# Minibinder mutations against a SecDF P1 head subdomain

The target is a SecDF P1 head subdomain domain-containing protein.

Target sequence: MLMMASPAIAQSNAETVVRFTGFLGDLRFSAEQLRAELDNATDDTAQVAIALDEDASAAFALFTRTHLNQPVTMFVCGETAAAPTITAEITSGFAITDPIERDRAAEIVDALNGLQPCPE

Starting binder sequence: QSERELLEILKELFEEFKKAVKRGDIEEAFKIFIRFLKIIVYMEERGLESEEIKRLHNEFQKEFSPVQREERRERRRR

The structures and binding effects described here may be plausible, but all are computed and none is measured.

## R69L and E71Q

The starting binder, our first baseline, has no reliably predicted placement on the target. What happens when Arg69 and Glu71 in its third helix become neutral?

The design scores below the baseline and is dropped. It also lacks a reliable placement, so contacts cannot explain the difference.

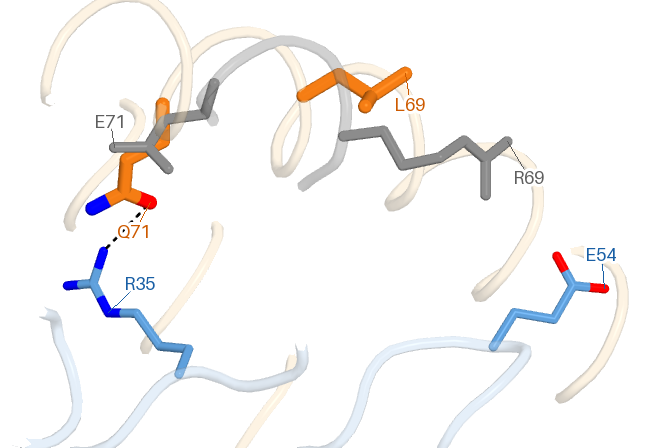
R69L and E71Q with target Arg35 and Glu54, showing old side chains in gray, new ones in orange and target residues in blue. Each close-up shows one of several predicted models, with close polar atoms joined by dashes; some don't hold up in repeat predictions, and the text doesn't count them.

## K38N and V41Y

Binder Lys38 and Val41, in the second helix, have no established contacts. How do asparagine and tyrosine compare?

The two designs score about level. The binding mode stays uncertain, and the baseline stands.

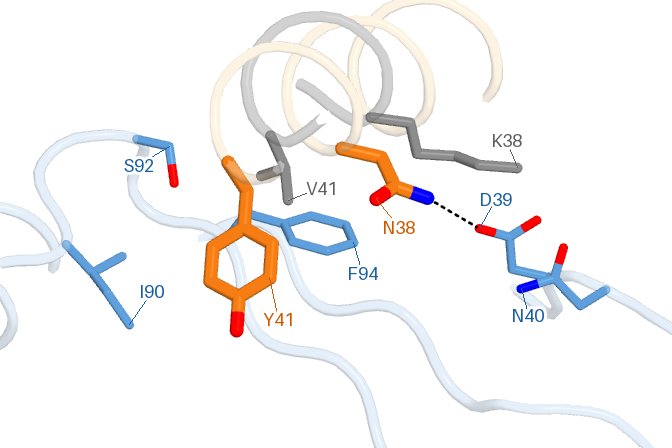
K38N and V41Y with target Asp39, Ser92 and Phe94.

## F33Y and I34F

Binder Phe33 and Ile34, on the same helix, also lack known partners. What do tyrosine and phenylalanine do here?

The calculation favors this design, which becomes the baseline. A defined interface appears: Phe34 lies against target strand residues Arg35, Ala36, Glu37, Ala49, Ile50, Ala51 and Phe94, while Tyr33 grazes target Ala51. A flat ring plausibly suits this patch, though neither mutation is tested alone.

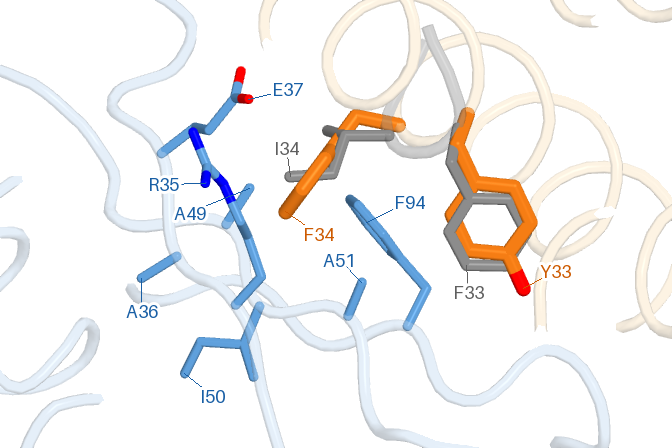
F33Y and I34F with target Arg35 to Glu37, Ala49 to Ala51 and Phe94.

## F34E and L37K

Binder Phe34 covers that patch, and Leu37 meets target Ala51, Ser92 and Phe94. What if both become charged?

The design scores far below the baseline. Its placement becomes uncertain, probably because burying charges against largely nonpolar surface costs them their water.

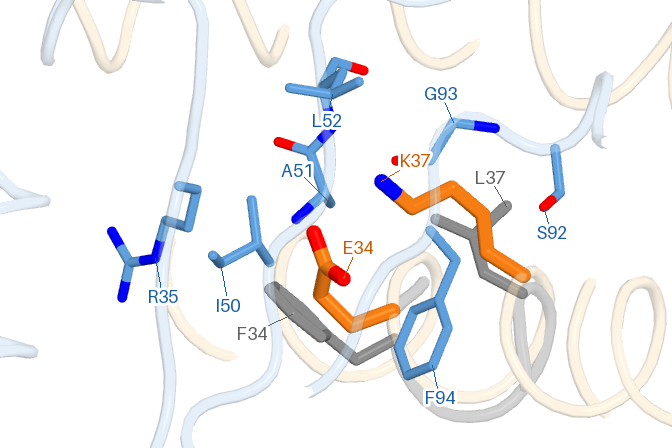
F34E and L37K, overlaid on the baseline's pose, with target Ile50, Ala51 and Phe94.

## F34M

How does methionine compare with binder Phe34, which reaches from target Arg35 to Phe94?

It is disfavored by the calculation. Met34 keeps target Glu37 and Ala49 to Ala51 but loses Arg35, Ala36 and Phe94, and binder Glu44 loses a hydrogen bond to target Ser92. A flexible chain apparently covers this surface less well than a ring.

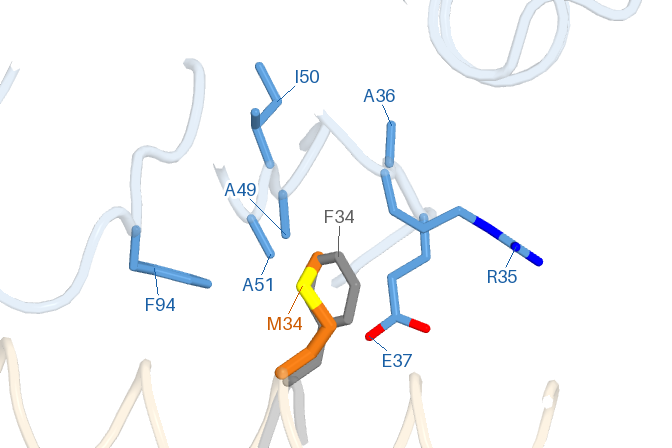
F34M with target Arg35 to Glu37, Ala49 to Ala51 and Phe94.

## L37F and Q68G

Binder Leu37 touches target Ala51, Ser92 and Phe94, and Gln68 rests against target Asp53. What follows from enlarging the first and removing the second's side chain?

The calculation strongly disfavors the pair, and no dependable pose remains. The ring may crowd its site, or glycine may loosen the third helix.

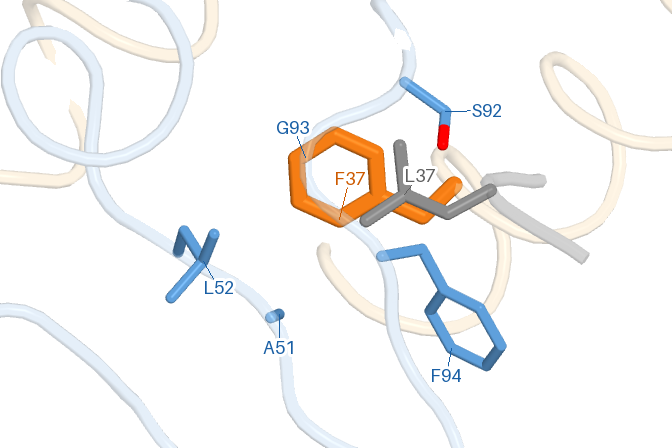
L37F with target Ala51, Ser92 and Phe94.

## H57E

Binder His57, in the third helix, leans on target Ser92. What does glutamate do there?

The design ties roughly with the baseline and is not kept. Glu57 only brushes target Thr91 and Ser92. Binder Arg78 gains a hydrogen bond to the target's Gly114 backbone while Phe34 loses target Phe94, changes that may offset each other.

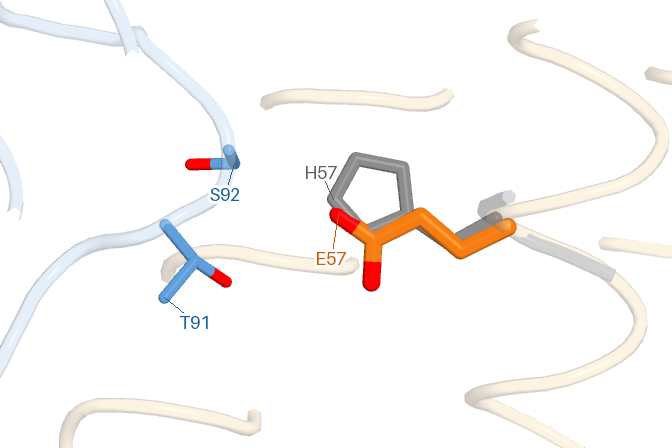
H57E with target Thr91 and Ser92.

## L37Q

What happens when only binder Leu37, beside target Ala51, Ser92 and Phe94, changes to glutamine?

This design scores below the baseline and cannot be placed reliably. With the mutation isolated, the likely lesson is that the site needs leucine's nonpolar shape.

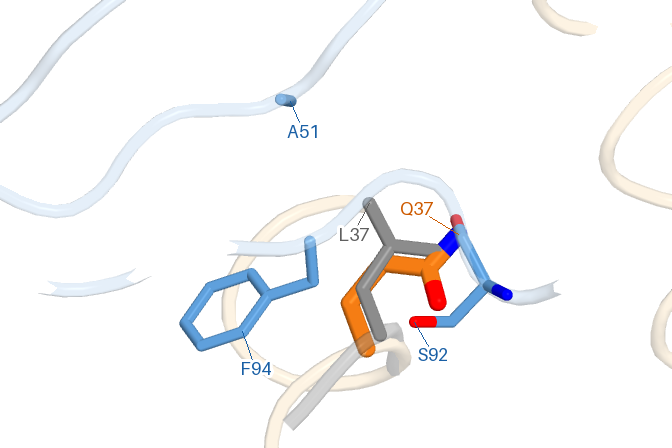
L37Q with target Ala51, Ser92 and Phe94.

## S65N

Binder Ser65 makes slight contact with target Glu54. How does the longer asparagine fare?

The calculation disfavors it. Asn65 rests against Glu54 and hydrogen-bonds to it, so the contacts do not explain the result. An added hydrogen bond need not improve predicted binding.

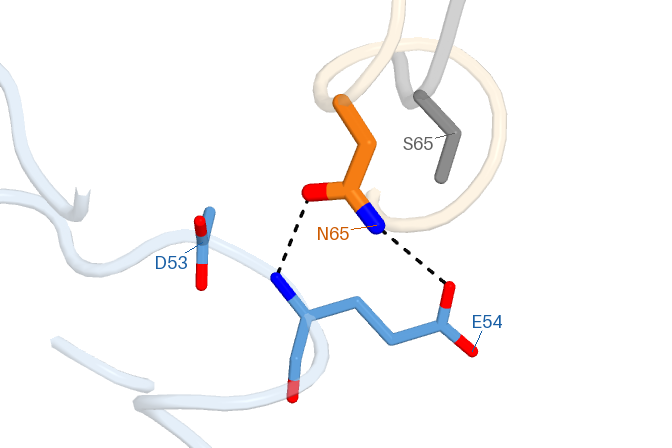
S65N with target Asp53 and Glu54.

## F30V and L37I

Binder Phe30 lies against target Arg35, and Leu37 against target Ala51, Ser92 and Phe94. What do the beta-branched valine and isoleucine bring?

The pair scores below the baseline, with the binding mode unresolved. Valine may be too short to reach Arg35, or isoleucine the wrong shape, and both suit helices less well.

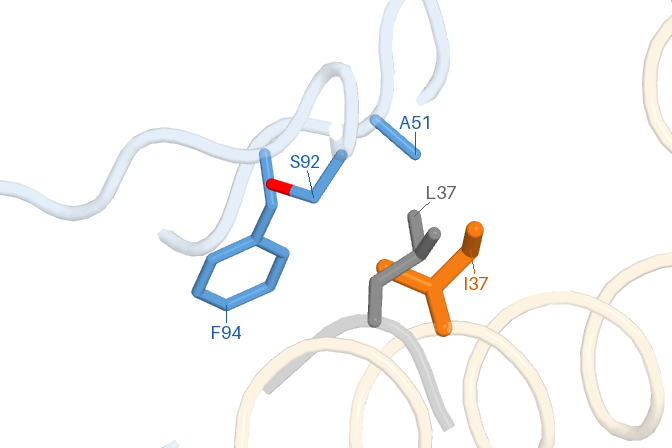
L37I with target Ala51, Ser92 and Phe94.

## Q68L

Binder Gln68 sits against target Asp53. What if it becomes leucine?

The design scores far above the baseline and replaces it. The pose shifts and Leu68 meets target Leu34, a nonpolar pairing that likely drives the gain. Binder Tyr33 settles against target Ala51, Gln61 reaches target Glu54, and His57 hydrogen-bonds to the target's Ser92 backbone. Meanwhile binder Leu37 leaves target Ser92, and Glu44 loses target Ile90 and Thr91.

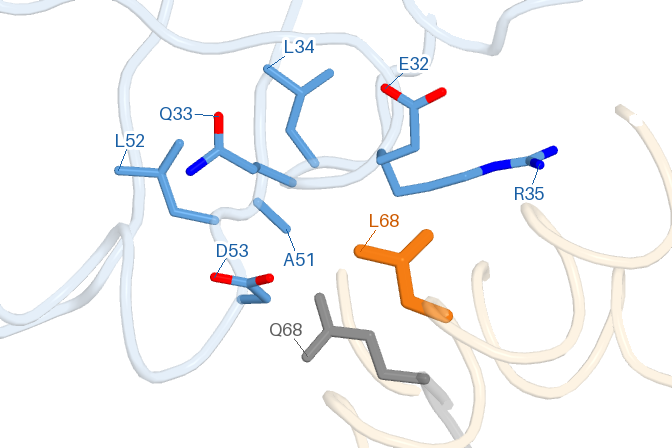
Q68L with target Glu32 to Arg35 and Ala51 to Asp53.

## E27R and R72K

Binder Glu27 skims target Arg35. Binder Arg72, also near Arg35, touches target Glu32 and hydrogen-bonds to Asn113 and the backbones of Ala31 and Leu34. How do arginine at 27 and lysine at 72 compare?

The calculation shows no real preference, so the baseline stays. Lys72 keeps similar hydrogen bonds and avoids Arg35, but Arg27 brings its own positive charge close to it, perhaps trading one repulsion for another.

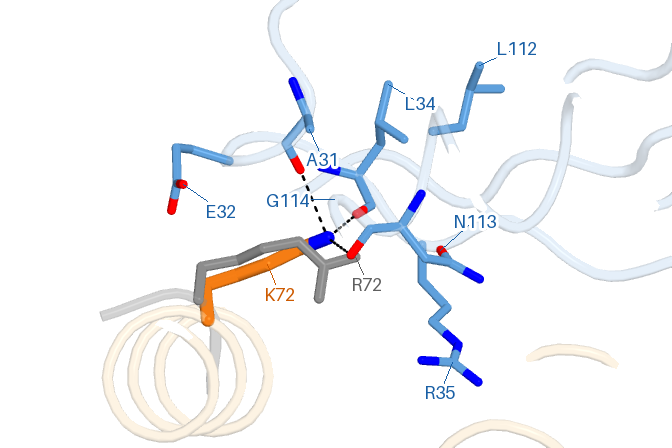
R72K with target Ala31, Glu32, Leu34, Arg35 and Asn113.

## F34W and F64V

Binder Phe34 spans the target's strand patch, and Phe64 contacts target Arg35 and Asp53. What if the first grows and the second shrinks?

This design is strongly disfavored by the calculation. Trp34 hydrogen-bonds to target Glu37 but loses Arg35, and Val64 makes no lasting contact. Binder Tyr33 leaves target Ala51, and Leu37 and Lys38 leave target Phe94. Lost packing seems to outweigh new polar contacts, including a salt bridge from binder Glu71 to Arg35, though either mutation could be responsible.

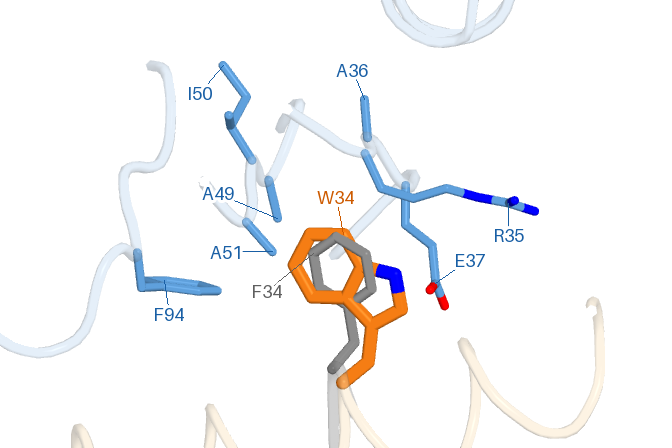
F34W with target Arg35 to Glu37, Ala49 to Ala51 and Phe94.

## R76Y

Binder Arg76 forms a salt bridge with target Glu32. What does tyrosine make of this position?

It scores about even with the baseline and is not adopted. Tyr76 lies against Glu32 and hydrogen-bonds to it, apparently a fair substitute for the charge pair.

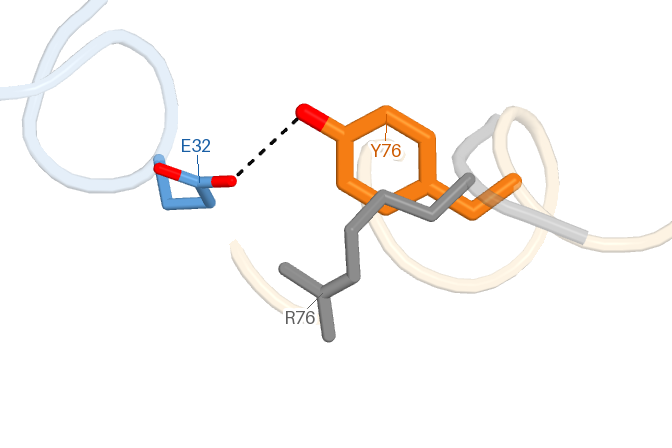
R76Y with target Glu32.

## I40V

Binder Ile40 contacts target Ser92. What is the effect of trimming it to valine?

The calculation is essentially indifferent, and Ile40 stays. Val40 has no persistent partner on the target, suggesting that this contact contributes little.

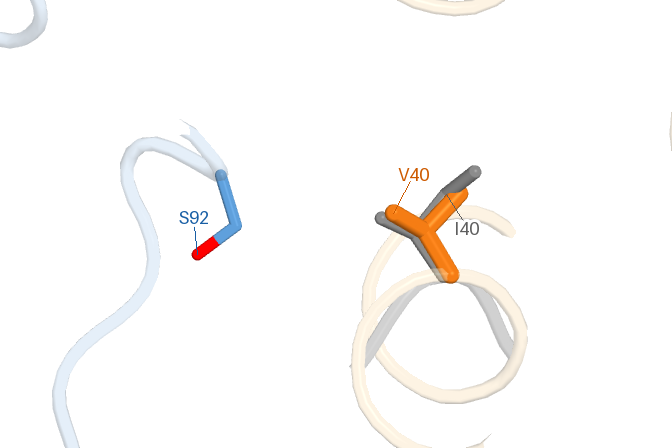
I40V with target Ser92.

## E44I and R75Q

Binder Glu44 brushes target Thr91 and Ser92. Binder Arg75 touches target Gly114 and Leu115, close to the positive Arg35. What happens when both lose their charge?

The design scores above the baseline and takes its place. Ile44 nestles against Ser92. Gln75 keeps Leu115 and hydrogen-bonds to the backbones of target Asn113 and Gly114, and binder Arg72 also gains a bond to the Asn113 backbone. Relieved repulsion and closer packing may both help, but their shares are unknown.

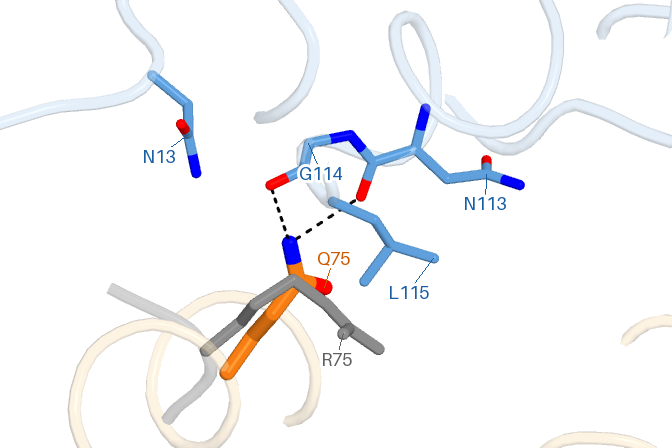
R75Q with target Asn113, Gly114 and Leu115.

## E27D and K31R

Binder Glu27 now forms a salt bridge with target Arg35, and Lys31 grazes target Glu37. How do two charge-preserving mutations fare?

They score much like the baseline, which is retained. Asp27 keeps the bridge and Arg31 stays marginal, so exact side-chain length seems unimportant here.

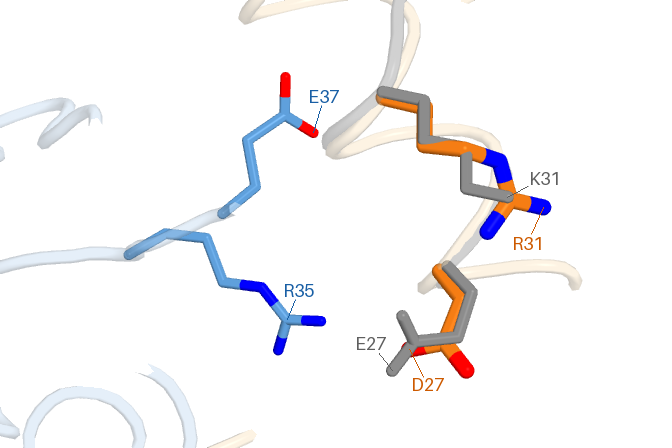
E27D and K31R with target Arg35 and Glu37.

## What the predictions favor

The best design carries F33Y, I34F, E44I, Q68L and R75Q. It scores far above the start and has a confidently predicted interface.

Final binder sequence: QSERELLEILKELFEEFKKAVKRGDIEEAFKIYFRFLKIIVYMIERGLESEEIKRLHNEFQKEFSPVLREERREQRRR

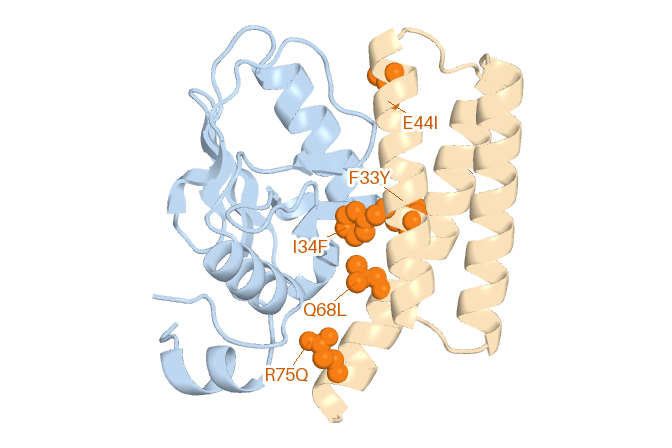
The final complex, with the target pale blue, the binder pale orange and mutated side chains as orange spheres.

The predictions favor a nonpolar center on the binder: phenylalanine at 34 across the target's strands, leucine at 37 against target Ala51 and Phe94, and leucine at 68 against target Leu34. Binder Tyr33 and Ile44 add packing at target Ala51 and Ser92, and Phe30 and Phe64 both meet target Arg35, although these positions are changed only in pairs.

Around that center, the favored binder offers an acid at 27 for target Arg35, hydrogen-bond donors at 72 and 75 for the target backbone around Asn113, and arginine or tyrosine at 76 for target Glu32. Binder positions 31, 40 and 57 tolerate the alternatives tried.

The calculations argue against charged or polar replacements at binder 34 and 37, methionine at 34 and asparagine at 65. More tentatively, they discourage shrinking Phe30 or Phe64, reshaping Leu37, placing glycine at 68 and crowding target Arg35 with positive charge.